Mutating a minibinder against a Bradyrhizobium LysR family substrate-binding domain

An isoleucine on one of the target's strands offered a binder both a backbone to pair with and a greasy side chain to cover. The target was a LysR family substrate-binding domain-containing protein from Bradyrhizobium, and the binder had 89 residues. All structures and effects on binding were computed rather than measured.

Target: MLTGRFDAAILFDPGPVRGLATQVIFREPLSLAVYVSHPLAAQKTVSAGQLKGEAFIAAPAEVAPRLRQSIAGYCRSGGFEPTFRLEVELQQTIVSLVAENLGIALVPRSMAKLGIANLAFRDLEDAPIIEHVVAWRPGNLNPALAPFLAEAHSDVAAGLD

Starting binder: QSLEFLAESELVLAALRIVQEGDDYYIRATLDGPDGEPEDIVLRMDPEVGEPRVVAASGSPEEVEETLARNSLVISFLKRVLRRLERRQ

Predicted structure:
């Protein structure tokens, strides 16, 4: 089995962490997840101001501080502070609760590929971009790590190599 | 803080082990699989078709398919790295 220690991790950017190095490997926009019959689902693209008054479902700030900051910053660009009605740690659970019409969420656009029934995903005008990093220990002596990291870098946001 | 501490975080998408055998690179990735169970897969460049492929996995074929779909961005990224490593040689 593939259990045991590992050389690197891929994760949402945690910010500075003592003893770890990071580099950005890819970016993606947030998208709006809404219940399929939500009025905003009638639009292809939604602006920040149109989210005013909605009940947000999101991860707690202590779990996903960068993601939470991106959501709040987007709402502020639309002139309001979001109301976080439900806090749930897992993105998959968040979209399941949106599918039950318990609120809306801003989630990584790649979540649309999960095919969850009763959900609509819509692009956001001026969507926040979230970053994923690879993280490793600088003292890792695995000789395969440096060549891997040299090629583990981001491309243009819209395309993958 | 260790990578293991971060691996318990909701932020982690994959844990990686990189292995080199001669000029070949294998990437062993622990990913989020069906029902949230961790799944291990191993990617390697297939020299006959010139494309990365899964050469080992901990799950059934059905579980692997779901794991690849759930982790499509990570998988695409890892395949891109393997292609780049191949071109360096």

That isoleucine was I10. The binder's first strand hydrogen-bonded to the backbone of target D7, A8 and I10, while its second helix lay across target I25, F26 and F148.

Round 1 changed Q to R at position 1, L to A at 3, L to I at 6 and S to I at 76. Computationally, this binder bound comparably to the starting one, which remained the working design. Binder R1 gained a hydrogen bond to the backbone of target E62, while A3 kept only target L20 from the leucine's broad patch. Gain and loss may have cancelled.

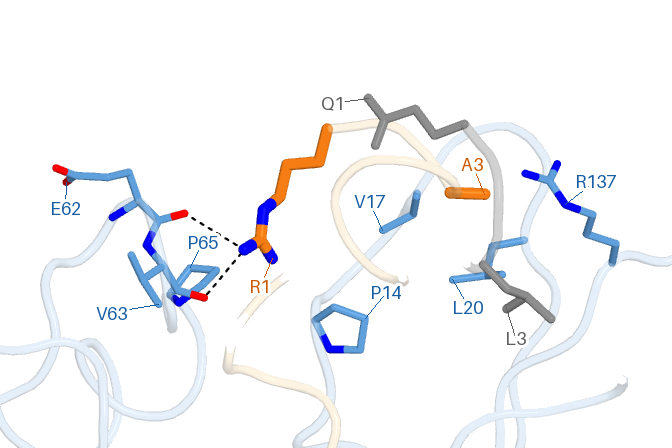
L to A at position 3 and Q to R at 1 near target L20, E62 and R137, with old side chains gray (overlaid on the new pose), new ones orange and target residues blue. Here and below, any dashes link polar atoms that lie close in one sampled model; the discussion ignores those that don't recur across predictions.

Round 2 introduced L to N at position 6, L to Q at 16, L to A at 73 and F to I at 77. With these, binding was predicted to weaken sharply, and they were dropped. The complex could not be modelled reliably. All four original residues had made nonpolar contacts, binder L16 with target A8, I10 and F148, so lost burial was a plausible cause, though no single mutation could be blamed.

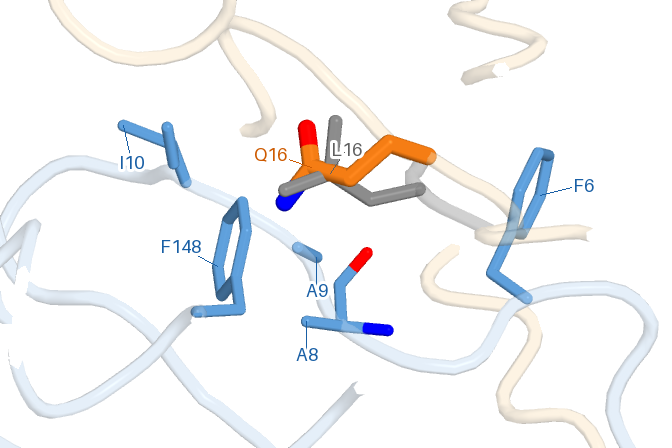
L to Q at position 16, with target A8, I10 and F148.

Round 3 combined A to V at position 15, I to Q at 27, R to K at 84 and L to I at 85. Together, they appeared binding-neutral in the model and were not kept. Binder K84 lost the arginine's salt bridge to target D155 and its hydrogen bonds to the target backbone, and Q27 only grazed target F148. The contacts did not explain why this cost so little.

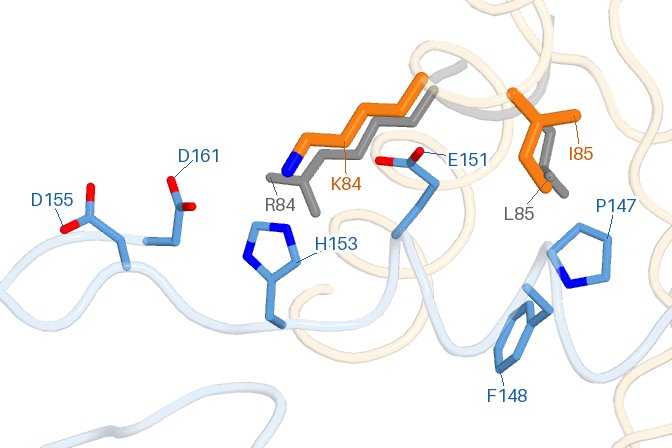
R to K at position 84 and L to I at 85, with target P147, E151 and D155.

Round 4 made Q to M at position 1, A to L at 15, V to S at 19 and R to E at 80. Against the target, the variant was predicted to perform on par with the working design, which stayed. Binder L15 rested on target F6 as alanine had. The charge reversal at 80 exchanged a salt bridge with target D155 for contact with V156, suggesting that bridge was dispensable.

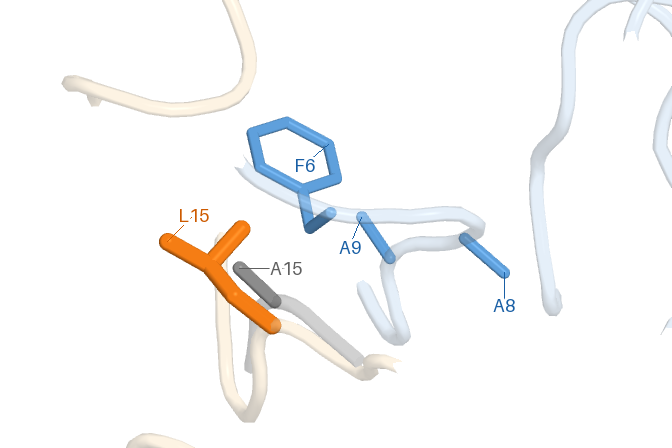
A to L at position 15, with target F6, A8 and A9.

Round 5 tested Q to N at position 20. The modelled interaction kept the strength of the working design, and the mutation was set aside. The shorter amide settled against target A144, but elsewhere binder L11 lost its backbone hydrogen bond to target F12.

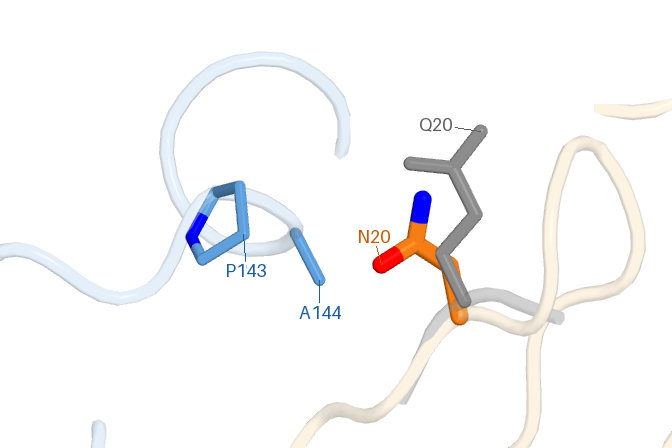
Q to N at position 20, with target P143 and A144.

Round 6 brought Q to N at position 1, R to H at 28, I to K at 41 and R to K at 70. Computationally, this binder bound about as well as the working design and did not replace it. Only position 70 had steadily touched the target. Lysine there lost arginine's hydrogen bond to target Q92, which seemed to matter little.

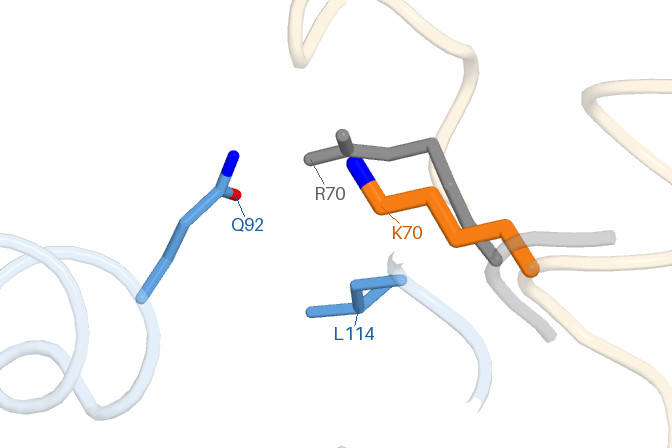
R to K at position 70, with target Q92 and L114.

Round 7 introduced R to L at position 28, I to L at 41, R to V at 70 and L to V at 85. Binding was expected to stay about the same, so none was retained. Binder V70 still met target L114 without bonding to Q92, and V85 still reached target P147 and E151. Smaller nonpolar side chains apparently sufficed at both positions.

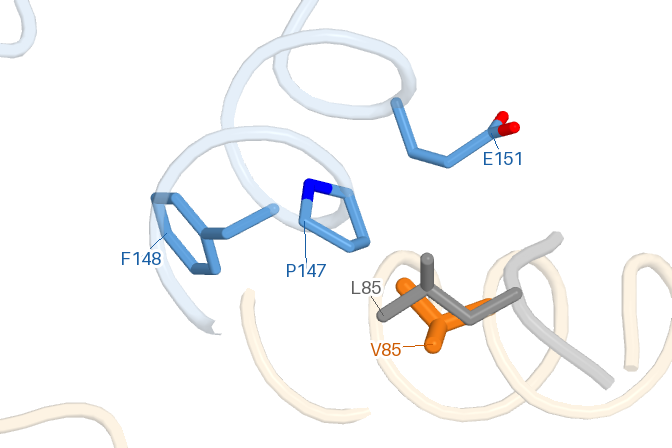
L to V at position 85, with target P147, F148 and E151.

Round 8 changed Y to F at position 25. Taken on its own, this appeared neutral for predicted binding and was left out. Either ring lay against target A144 and P147, implying that the hydroxyl added little.

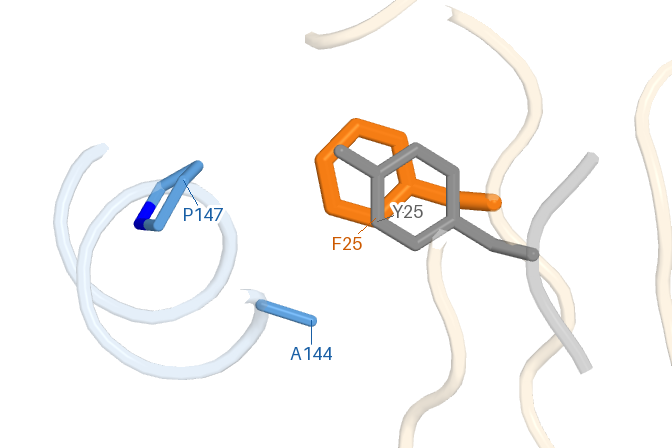
Y to F at position 25, with target A144 and P147.

Round 9 tested E to P at position 10. Against the target, the variant was predicted to perform better than the working design, and it took over that role. Both side chains touched target V63, E89 and L90, but the glutamate had placed a negative charge close to E89. Proline probably helped by removing that repulsion, and may also have stiffened the loop leading into the binder's first strand.

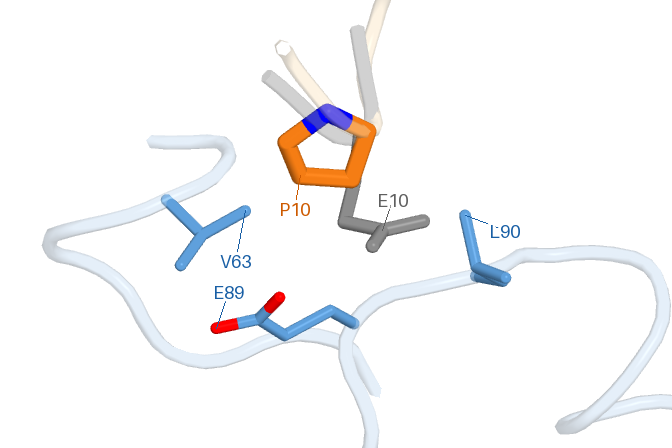
E to P at position 10, with target V63, E89 and L90.

Round 10 made Q to S at position 1. The computed interaction matched that of the working design, which was unchanged. In that design binder Q1 now hydrogen-bonded to target R137, whereas serine found no lasting partner. A bond from a mobile chain end may be worth little.

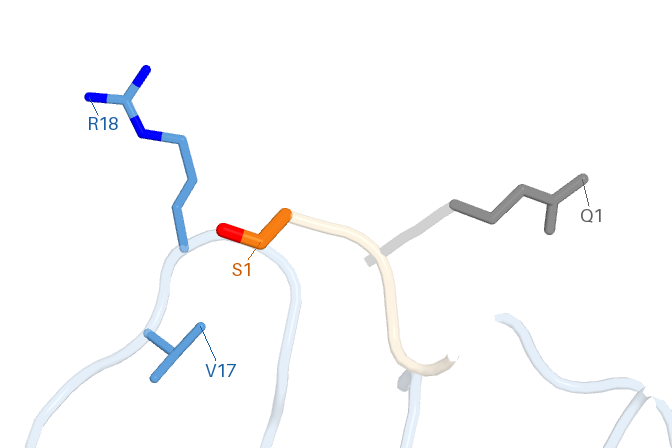
Q to S at position 1, with target V17 and R18 and the old binder overlaid on the new pose.

Round 11 tried Q to N at position 1. Computationally, the binder again bound comparably to the working design, and glutamine stayed. Asparagine merely brushed target R137, another sign that the hydrogen bond was optional.

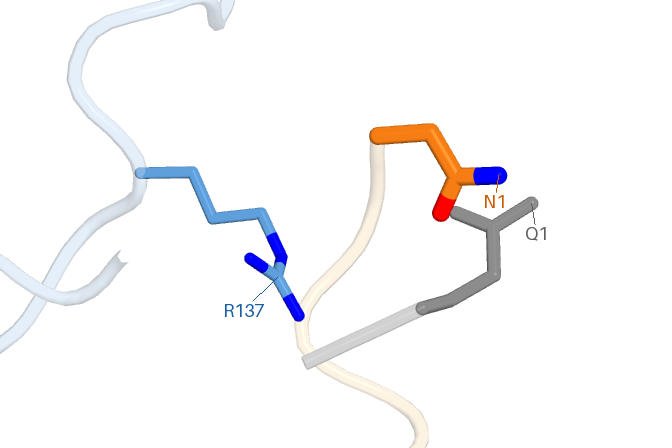
Q to N at position 1, with target R137 and the old binder overlaid on the new pose.

Round 12 introduced S to T at position 58. Binding was predicted to hold level, and the mutation was not adopted. Neither residue in this binder loop made sustained contact with the target.

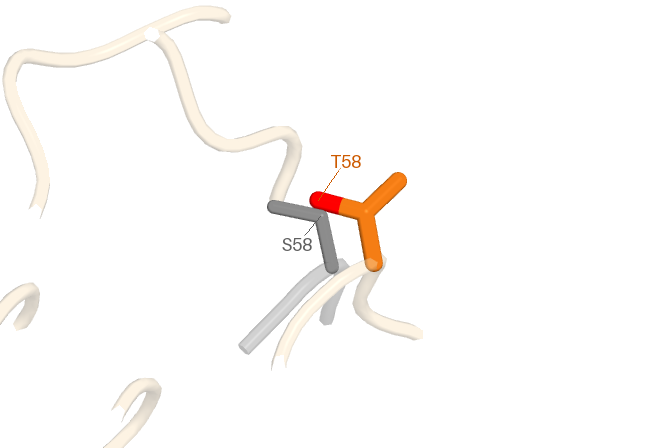
S to T at position 58, with no target residue near enough to draw.

Round 13 combined A to L at position 14, V to Q at 74, F to L at 77 and R to K at 87. As a set, they appeared binding-neutral in the model and were discarded. Binder positions 74 and 77 both lost touch with target I10, but L14 gained side-chain contact with it, perhaps compensating. Binder L77 still covered target I25 and F26.

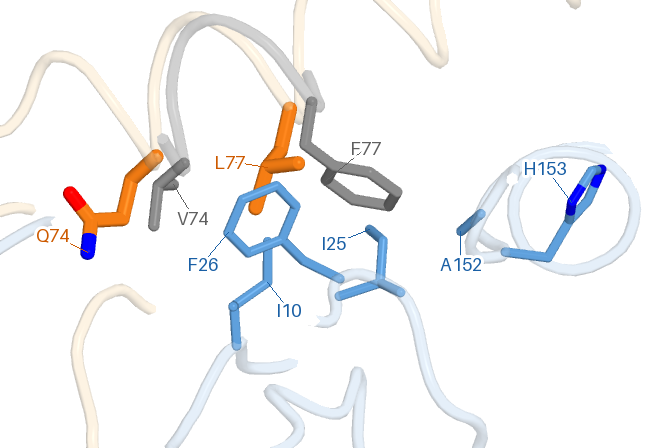
F to L at position 77 and V to Q at 74, with target I10, I25 and F26.

Round 14 made A to Y at position 7, V to I at 12, A to Y at 69 and F to M at 77. The variant's predicted performance was on par with the working design, which stood. Neither tyrosine found a new partner. Binder M77 gave up target I10 and A152, reached H132 and kept I25 and F26, so an aromatic ring seemed unnecessary there.

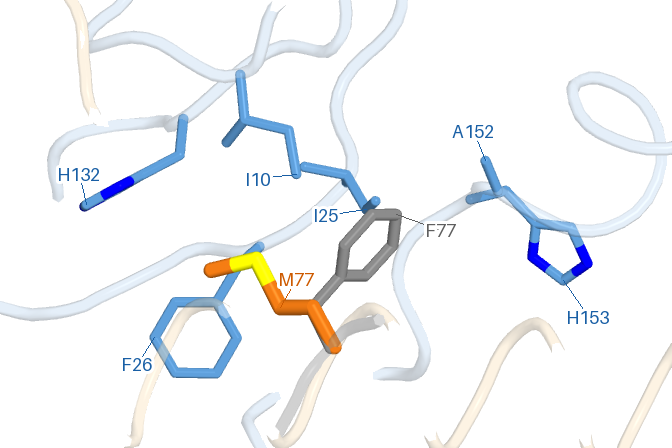
F to M at position 77, with target I25, F26 and H132.

Round 15 changed Q to S at position 1, L to Q at 13, D to R at 32 and L to A at 73. The modelled interaction gained strength over the working design, and all four were carried forward. Binder Q13 preserved the backbone pairing with target I10, and its amide hydrogen-bonded to target H132, which leucine could only lean against. Binder R32 traded a hydrogen bond to target Q92 for contact with L90, and A73 retained only target F26. Serine had been neutral alone, so the gain probably arose among the other three, though none was isolated.

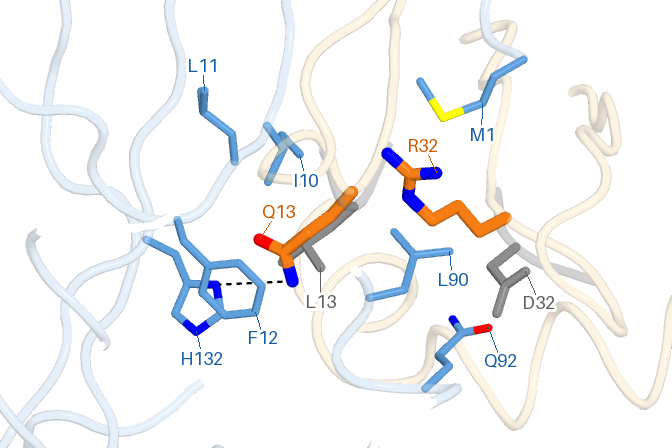
L to Q at position 13 and D to R at 32, with target I10, L90, Q92 and H132.

The best design overall thus carried S1, P10, Q13, R32 and A73, and was predicted to bind better than the start, with a confidently modelled interface.

Final binder: SSLEFLAESPLVQAALRIVQEGDDYYIRATLRGPDGEPEDIVLRMDPEVGEPRVVAASGSPEEVEETLARNSAVISFLKRVLRRLERRQ

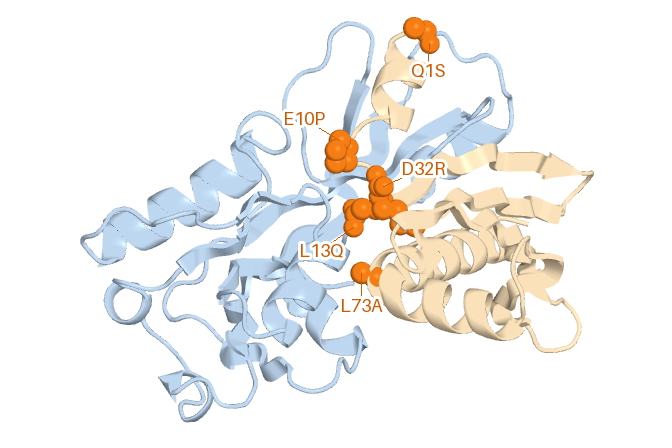
The final complex, with the target pale blue, the binder pale orange and side chains that differ from the start as orange spheres.

For this target, the predictions favored a binder strand paired with target D7, A8 and I10 through binder positions 13, 14, 16 and 18. Nonpolar side chains at binder 16, 18, 78 and 81 covered target F148, and position 77 accepted F, L or M against target I25 and F26. The best-supported preference was proline over glutamate at binder 10, beside target E89. Glutamine at 13 and arginine at 32 were favored only as part of a group.

The results argued against an acid near target E89, and against stripping several nonpolar contacts at once, particularly if that puts a polar residue at binder 16. Altering polar contacts at binder 1, 70, 80 and 84 made little predicted difference in the variants tried.